Tuning a nanobody against a DUF3793 protein

The starting design is a nanobody that sets all three CDR loops against a DUF3793 domain-containing protein.

Target: MSEEMLVCHCSPTLAGLKTGSLFSCPYSSQKMIIKEIREFNQKLTQKGIRIIPVRISDKRMLVYVYRPEKLKEDFSDEKTQIILKCKGYDCTNLSQCICRLIQKLQSDPDFPHEIGLFLGYPAEDVKGFIENKAACSKCSGCWKVYGDEQAARILFKKYKKCTEIYCRRWKSGVAVEQLTITI

Starting nanobody: QVQLVETGGGLVQAGGSLRLSCVASGGLADEVRMGWFRQAPGKERDFVAGIDLNYGNTYYQDSVKGRFTISRDNAKNTVYLQMNSLKPEDTAVYYCKARQMHLGGDFRIDDVWGRGTLVTVSS

Computed backbone of the complex, before any changes:
Amino acid sequence: MSEEMLVCHCSPTLAGLKTGSLFSCPYSSQKMIIKEIREFNQKLTQKGIRIIPVRISDKRMLVYVYRPEKLKEDFSDEKTQIILKCKGYDCTNLSQCICRLIQKLQSDPDFPHEIGLFLGYPAEDVKGFIENKAACSKCSGCWKVYGDEQAARILFKKYKKCTEIYCRRWKSGVAVEQLTITI
Amino acid sequence: QVQLVETGGGLVQAGGSLRLSCVASGGLADEVRMGWFRQAPGKERDFVAGIDLNYGNTYYQDSVKGRFTISRDNAKNTVYLQMNSLKPEDTAVYYCKARQMHLGGDFRIDDVWGRGTLVTVSS
């Protein structure tokens, strides 16, 4: 797992704008990628970042990068708690929620739709996606906004701009630690 | 733009076998689960079997366990459904589905369906 992958996939989270990010990471040695994740956690945990693998195969790993304090704040929202309880999560135990998500990623034939809540998407957008998917025979859309559309468009533009700036700064020699905001 | 094309449907006698193929073209997302669904006349589209392309996990409806086998050929971007010991109640249009999770800054989950292939099992 490289600094480039963190910056290009996780910049809004590193910048403190987003609760979490998820990316797929190819690897050749499981021992080595686990060591690399530990080293990144050592550098970034004090800045409010946690990095964990949520799925592992022979050659690929699904990596979750998040801010535990932002996730805790997100999970205090009443609308979010309703969705999580319906999907079998214990909202009072963040570690249980993450373990449950990992179990669902492994055991369910489909991806858990509530994963958006772990990434910082608004509860109303996640709920609306689940409900409209059930009413639609085919869904090919992007993450759709069902709440405050204007606020969401501003936020998505901010995420995209953040990624562009962070990728450019990293390519010019700025280390990932310098790019990561302390919260 | 991923496209799914099913082949291998047809007419078969009860107790016989068929092998369905689903070929994906157009480039798959970072995380993909593929599967087979079937729709008998006048009924809803039901899950039959699924496979996680990245991790190899397989999933089966109870009524097909032991009779149907899902598999993949990653080099050909193809998923197979081997159907053995076929029964008249297996008669349906069989659809291939891909659920894709696109990772990174433009996170999204989408579904792609094939057009379906008819399987008719005669008594």
């Amino acid at each position: 797992m490289s600094e480039e992958m963190l910056v290009c996939h996780c910049s809004p989270t590193l910048a403190g704008l987003k609760t979490g990010s998820l990316f797929s990471c190819p690897y050749s040695s499981q021992k080595m990628i686990i060591k690399e994740i530990r080293e990144f956690n050592q550098k970034l945990t004090q800045k409010g970042i946690r990095i964990i693998p949520v799925r592992i195969s022979d050659k690929r790993m699904l990596v979750y990068v998040y801010r535990p304090e932002k996730l805790k704040e997100d999970f205090s929202d009443e609308k979010t708690q309703i969705i999580l309880k319906c999907k079998g999560y214990d909202c009072t135990n963040l570690s249980q929620c993450i373990c449950r998500l990992i179990q669902k990623l492994q055991s369910d034939p489909d991806f858990p739709h509530e994963i958006g809540l772990f990434l910082g998407y608004p509860a109303e957008d996640v709920k609306g996606f689940i409900e409209n998917k059930a009413a639609c025979s085919k869904c090919s859309g992007c993450w759709k906004v069902y709440g405050d559309e204007q606020a969401a468009r501003i936020l998505f533009k901010k995420y995209k701009k953040c990624t562009e700036i962070y990728c450019r700064r990293w390519k010019s020699g700025v280390a990932v630690e310098q790019l990561t905001i302390t919260i | 733009q991923v496209q799914l094309v099913e082949t291998g449907g047809g007419l078969v006698q009860a107790g016989g076998s068929l092998r369905l193929s689903c070929v994906a073209s157009g480039g798959l997302a970072d995380e993909v689960r593929m599967g087979w669904f079937r729709q008998a006349p006048g009924k809803e589209r039901d899950f039959v079997a699924g496979i996680d392309l990245n991790y190899g996990n397989t999933y089966y409806q109870d009524s097909v366990k032991g009779r149907f086998t899902i598999s993949r050929d990653n080099a050909k971007n193809t998923v197979y459904l081997q159907m053995n010991s076929l029964k008249p109640e297996d008669t349906a249009v069989y659809y291939c589905k891909a659920r894709q999770m696109h990772l990174g800054g433009d996170f999204r989950i989408d579904d792609v369906w094939g057009r379906g292939t008819l399987v008719t099992v005669s008594s």

Everything said here about structures and binding comes from computation, not measurement. Numbering runs sequentially along each chain rather than by an antibody scheme, and residues are the nanobody's unless labelled as the target's.

CDR1 and CDR3 meet around the target loop carrying Asp110 and Phe111. CDR2 lies along the strand bearing target Arg55, while CDR3 also reaches hydrophobic residues such as target Leu22 and Trp143. Each variant is compared with the template, the best design so far.

1. Q: Arg33Glu/Tyr59Arg would impair predicted recognition of the target. True? A: True, and severely; no reliable pose emerges. In CDR1, Arg33 hydrogen-bonds to the backbone of target Leu105, Asp108 and Asp110, and CDR2's Tyr59 lies against the same stretch. Glutamate probably suits this acidic loop poorly, though either change could be responsible.

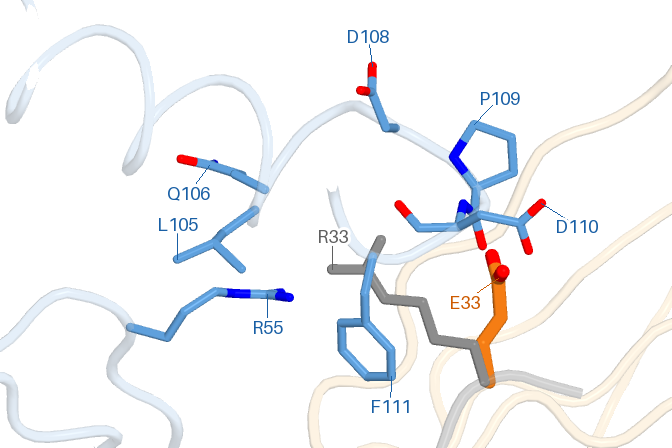
Arg33Glu overlaid on the template's pose near target Leu105, Asp108 and Asp110, with the old side chain gray, the new one orange and target residues blue. Only one of the repeated predictions is pictured each time, with dashes for its possible hydrogen bonds; the text counts only contacts that most of the models share.

2. Q: Would Met101Gln be a gain or a loss for predicted binding? A: A large loss, with no convincing pose. CDR3's Met101 rests on target Leu22 and Phe111, a greasy patch that likely offers a polar amide little.

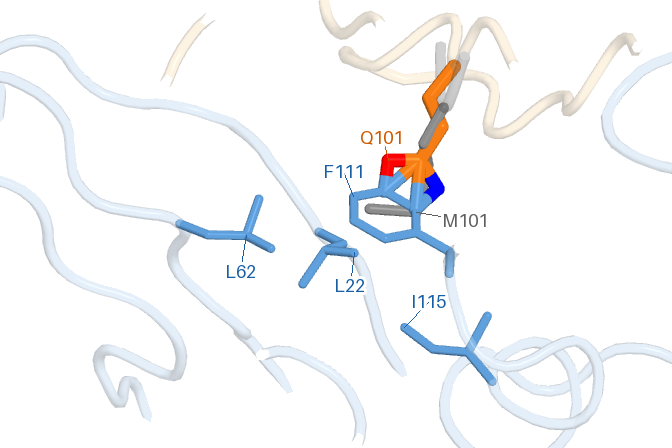
Met101Gln beside target Leu22 and Phe111.

3. Q: Before I order Tyr59Arg/Arg108Leu, does it hurt modelled binding? A: Yes, it suffers. Tyr59 hydrogen-bonds to the backbone of target Gln106 and covers target Ser107 through Pro109; arginine keeps only the proline contact. Leu108 in CDR3 settles against target Trp143, but apparently does not compensate.

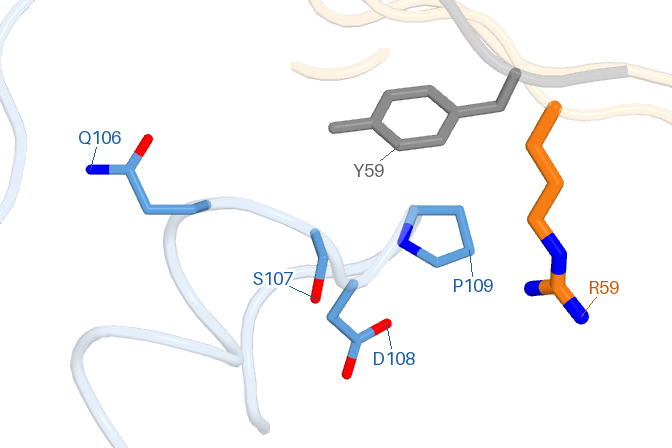
Tyr59Arg beside target Gln106 through Pro109.

4. Q: Does Tyr59Ile/Leu103Gly compromise predicted recognition? A: Yes, and the pose becomes uncertain. Isoleucine lacks the tyrosine's hydroxyl, and glycine removes the CDR3 side chain that lies on target Leu22, Phe23, Ser24 and Leu62. Either loss could matter.

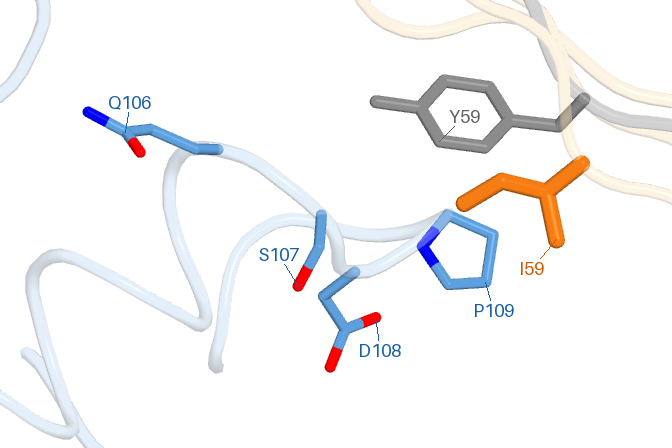
Tyr59Ile beside target Gln106 through Pro109.

5. Q: Asn54Glu/Gly105Pro would impair predicted recognition. True? A: Not true; it improves, and this variant becomes the template. CDR2's Asn54 only grazes target Arg60, whereas glutamate forms a salt bridge with it. Pro105 gives a previously unengaged CDR3 position contact with target Tyr159 and a backbone hydrogen bond to target Tyr121. Both plausibly help.

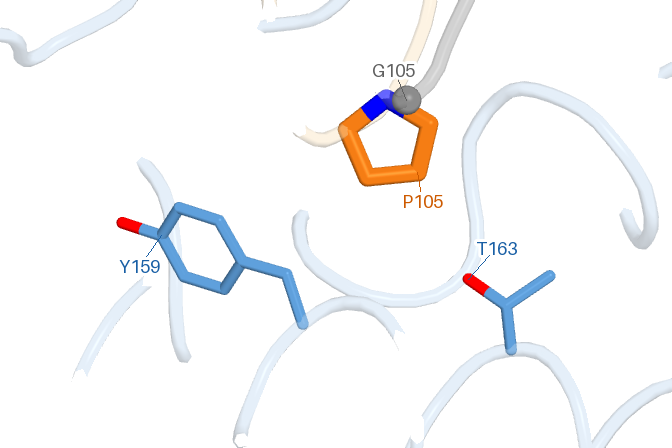
Gly105Pro near target Tyr159 and Thr163.

6. Q: Is Tyr55Ile/Arg99Tyr a gain or a loss for computed binding? A: A large loss. CDR2's Tyr55 spans target Arg55 through Ser57, while isoleucine reaches only the serine. In CDR3, Tyr99 still touches target Asp110 and Phe111 but loses arginine's salt bridge and hydrogen bonds, and the Lys97 bridge to target Asp110 disappears too. The two changes' effects cannot be separated.

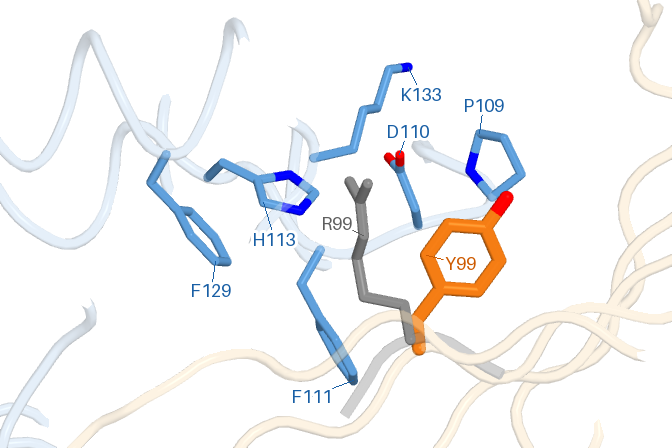
Arg99Tyr among target Asp110, Phe111 and His113.

7. Q: Before Glu31Val/Asp52Arg goes on the order sheet, is it expected to hurt binding? A: Yes, badly, leaving no dependable pose. CDR2's Asp52 pairs with target Arg55, so arginine would replace attraction with likely repulsion. Valine also shortens the CDR1 side chain touching target Leu62 and Phe111, which may contribute.

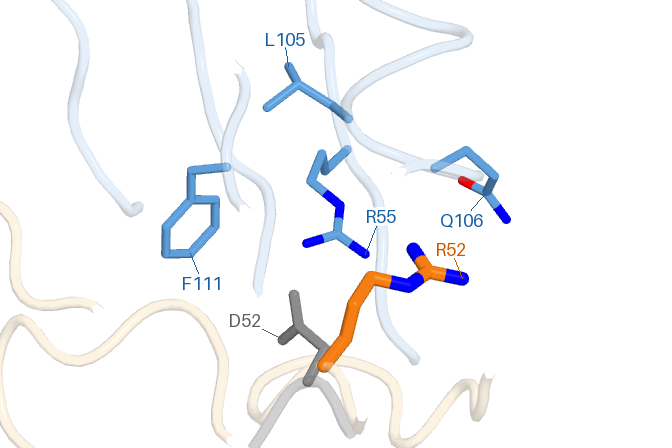
Asp52Arg overlaid on the template's pose near target Arg55 and Leu105.

8. Q: Does Tyr55Ile/Pro105Arg compromise modelled recognition? A: Yes, greatly; the nanobody finds no clear placement. The changes remove the ring lying along target Arg55 through Ser57 and the proline against target Tyr159. Tyr55Ile has now accompanied two large drops, though never alone.

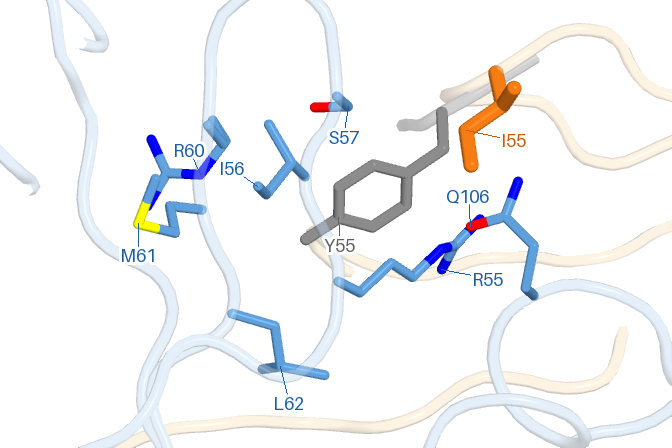
Tyr55Ile beside target Arg55, Ile56 and Ser57.

9. Q: Arg33Lys would impair predicted recognition. True? A: Not true; it improves greatly, giving a new template. Lysine keeps the backbone hydrogen bonds to target Leu105 and Asp108, drops the one to target Asp110 and adds contact with target Pro109. Its smaller charged tip may fit the loop better, although the contacts hardly explain so large a gain.

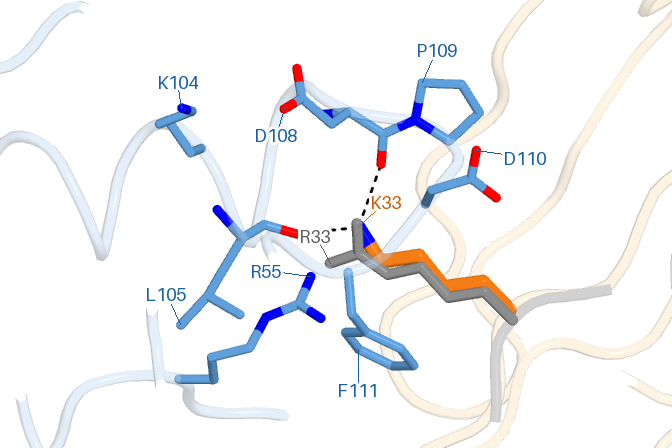
Arg33Lys beside target Leu105 and Asp108 through Phe111.

10. Q: Would Lys33Arg/Arg99Ser be a gain or a loss for predicted binding? A: A large loss. Arg33 regains its earlier contacts, undoing a beneficial change. Little Ser99 only brushes target Asp110 and Phe111 and gives up the hydrogen bond to target His113, but its share of the damage is unknown.

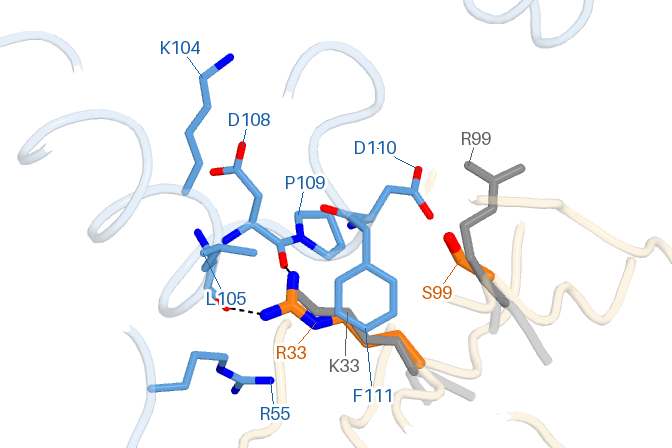
Lys33Arg/Arg99Ser near target Asp108, Asp110 and Phe111.

11. Q: If I order Ala29Ser, does modelled binding suffer? A: No, it is essentially neutral, and the template stays. Neither side chain makes lasting target contact from this CDR1 position.

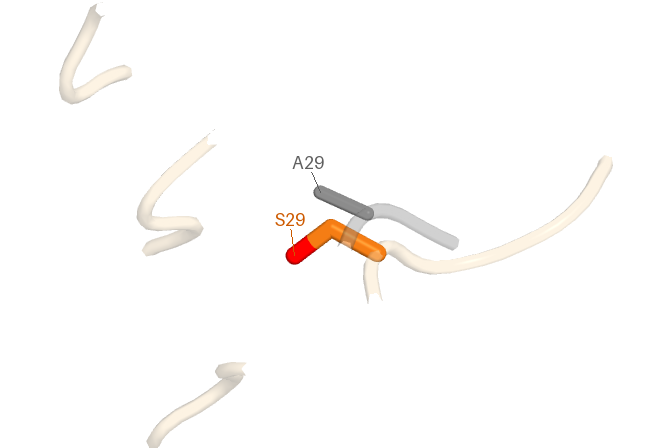
Ala29Ser, with no target residue close enough to draw.

12. Q: Does Tyr59Arg alone compromise predicted recognition? A: Yes, severely. Arginine still lies along target Ser107 through Pro109, but leaves target Gln106 and hydrogen-bonds to the serine's backbone instead. A flexible chain seems a poor substitute for the flat ring and its hydroxyl.

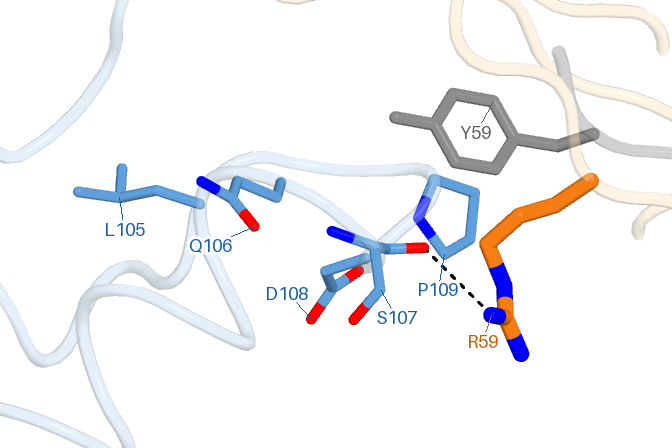
Tyr59Arg beside target Gln106 through Pro109.

13. Q: Arg99Gln/Asp110Glu would impair computed recognition. True? A: Not true; it improves, and both changes enter the template. Gln99 gives up the salt bridge to target Asp110 and the hydrogen bond to target His113, but bonds to the backbone of target Phe111 and avoids placing positive charge near target Lys133. The nanobody's own position 110, in CDR3, goes from marginal contact to none that lasts. Glutamine looks the likelier contributor, but is not tested alone.

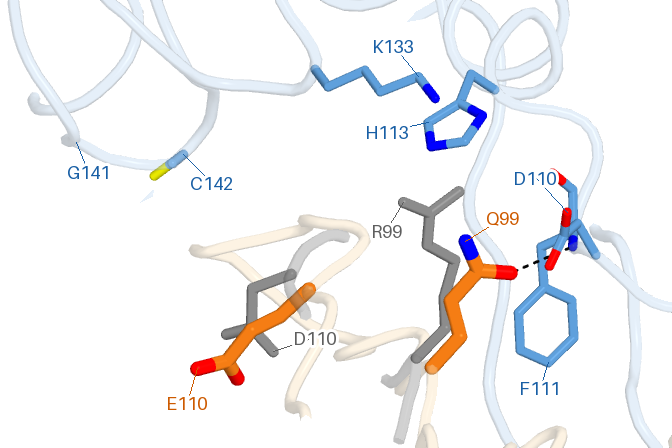
Arg99Gln/Asp110Glu with target Asp110, Phe111, His113 and Lys133.

14. Q: Is Asn57Thr/Met101Phe a gain or a loss for predicted binding? A: Neither, so the template stands. Phe101 keeps methionine's contacts with target Phe111 and Ile115 and adds target Leu22, consistent with a site that accepts different hydrophobic shapes. CDR2's position 57 remains peripheral.

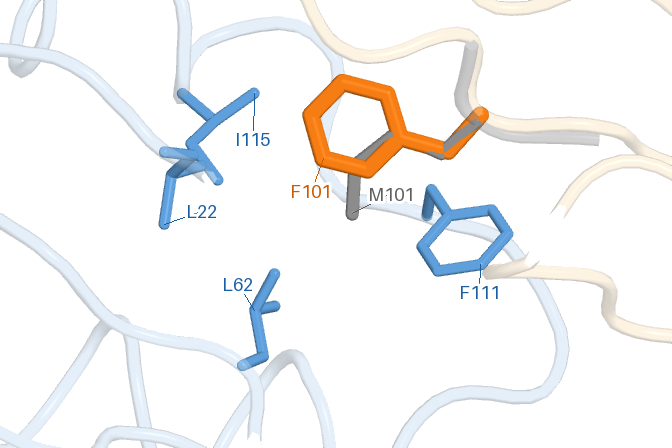
Met101Phe among target Leu22, Phe111 and Ile115.

15. Q: Before I order Lys33Ile/Asn57Asp, is it predicted to hurt binding? A: Yes, considerably. Isoleucine still touches the target loop but cannot hydrogen-bond to the backbone of target Leu105 and Asp108, a likely cost. Asp57 gains a salt bridge to target Arg55, while Glu31 loses its own.

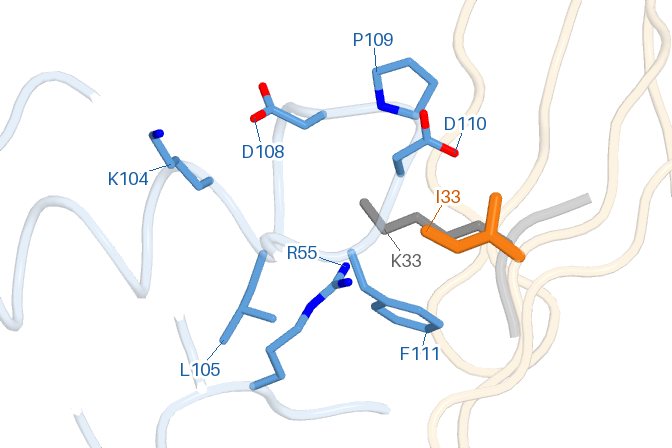
Lys33Ile beside target Leu105, Asp108 and Phe111.

16. Q: Does Lys33Ala compromise modelled recognition? A: Yes, drastically, with no trustworthy pose remaining. Alanine has neither lysine's reach nor its amine, suggesting that the hold on the backbone of target Leu105 and Asp108 anchors the interface.

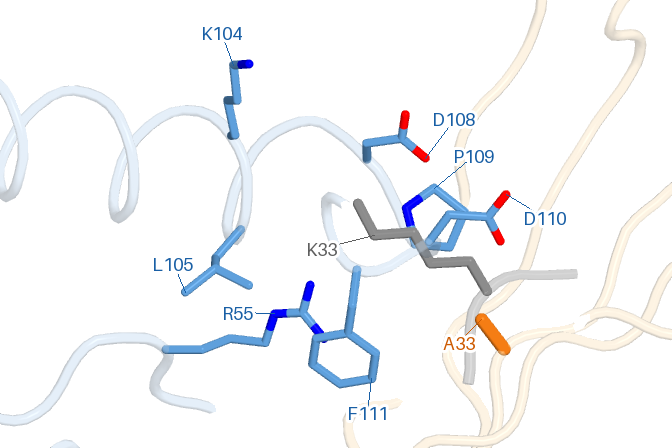
Lys33Ala beside target Leu105, Asp108 and Asp110.

17. Q: Glu31Leu/Glu54Asn would impair predicted recognition. True? A: True, heavily, and no pose is well supported. In the template, Glu31 pairs with target Arg55, while Glu54 hydrogen-bonds to target Ser57 and rests on target Arg60. Removing both acids probably weakens the match to this basic strand region.

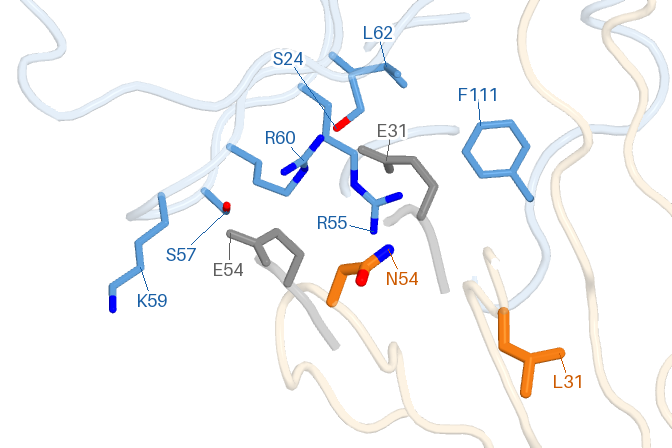
Glu31Leu/Glu54Asn near target Arg55, Ser57 and Arg60.

18. Q: Would Glu31Leu alone be a gain or a loss for computed binding? A: A large loss. Leucine keeps neither the salt bridge to target Arg55 nor the contact with target Leu62. The nanobody shifts, and Lys33 loses its hydrogen bond to target Leu105, so Glu31 may help set the whole pose.

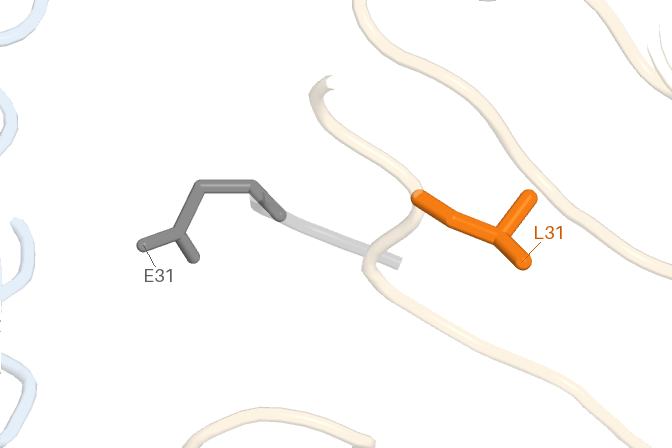
Glu31Leu with the template overlaid on the variant's pose and no target residue close enough to draw.

The best design overall is variant 13, carrying Arg33Lys/Asn54Glu/Arg99Gln/Gly105Pro/Asp110Glu. Its predicted binding is far better than the start's, and its interface is modelled with confidence.

Final nanobody: QVQLVETGGGLVQAGGSLRLSCVASGGLADEVKMGWFRQAPGKERDFVAGIDLEYGNTYYQDSVKGRFTISRDNAKNTVYLQMNSLKPEDTAVYYCKAQQMHLGPDFRIEDVWGRGTLVTVSS

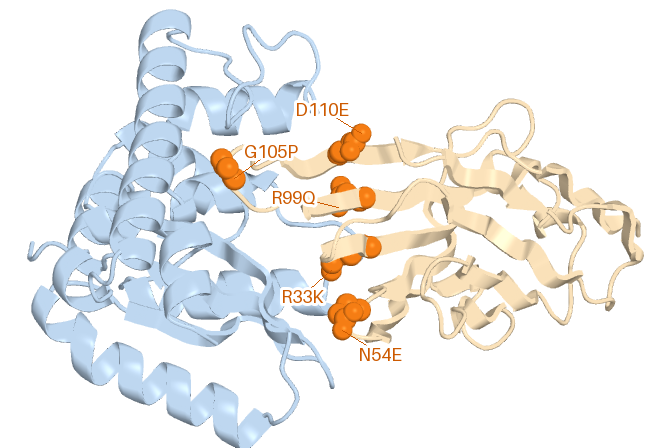
The final complex, with the target pale blue, the nanobody pale orange and side chains that differ from the start as orange spheres.

What does this target want? Along its stretch from Leu105 to Phe111, the predictions favor lysine at nanobody position 33, even over arginine, and tyrosine at 59, both hydrogen-bonding to target backbone. Gln99 fits here too, with Lys97 pairing with target Asp110.

Facing target Arg55 and Arg60, they favor acids, most clearly Glu31, supported by Asp30, Asp52 and Glu54, with Tyr55 lying along the strand. For the hydrophobic surface, they favor methionine or phenylalanine at 101, in a CDR3 that retains Leu103, Pro105, Phe107 and Ile109, though those four are not tested individually.

The clearest things to avoid are alanine at 33, leucine at 31, arginine at 59 and glutamine at 101. Paired changes also caution against reversing the charge at 33 or 52, or replacing Tyr55 with isoleucine.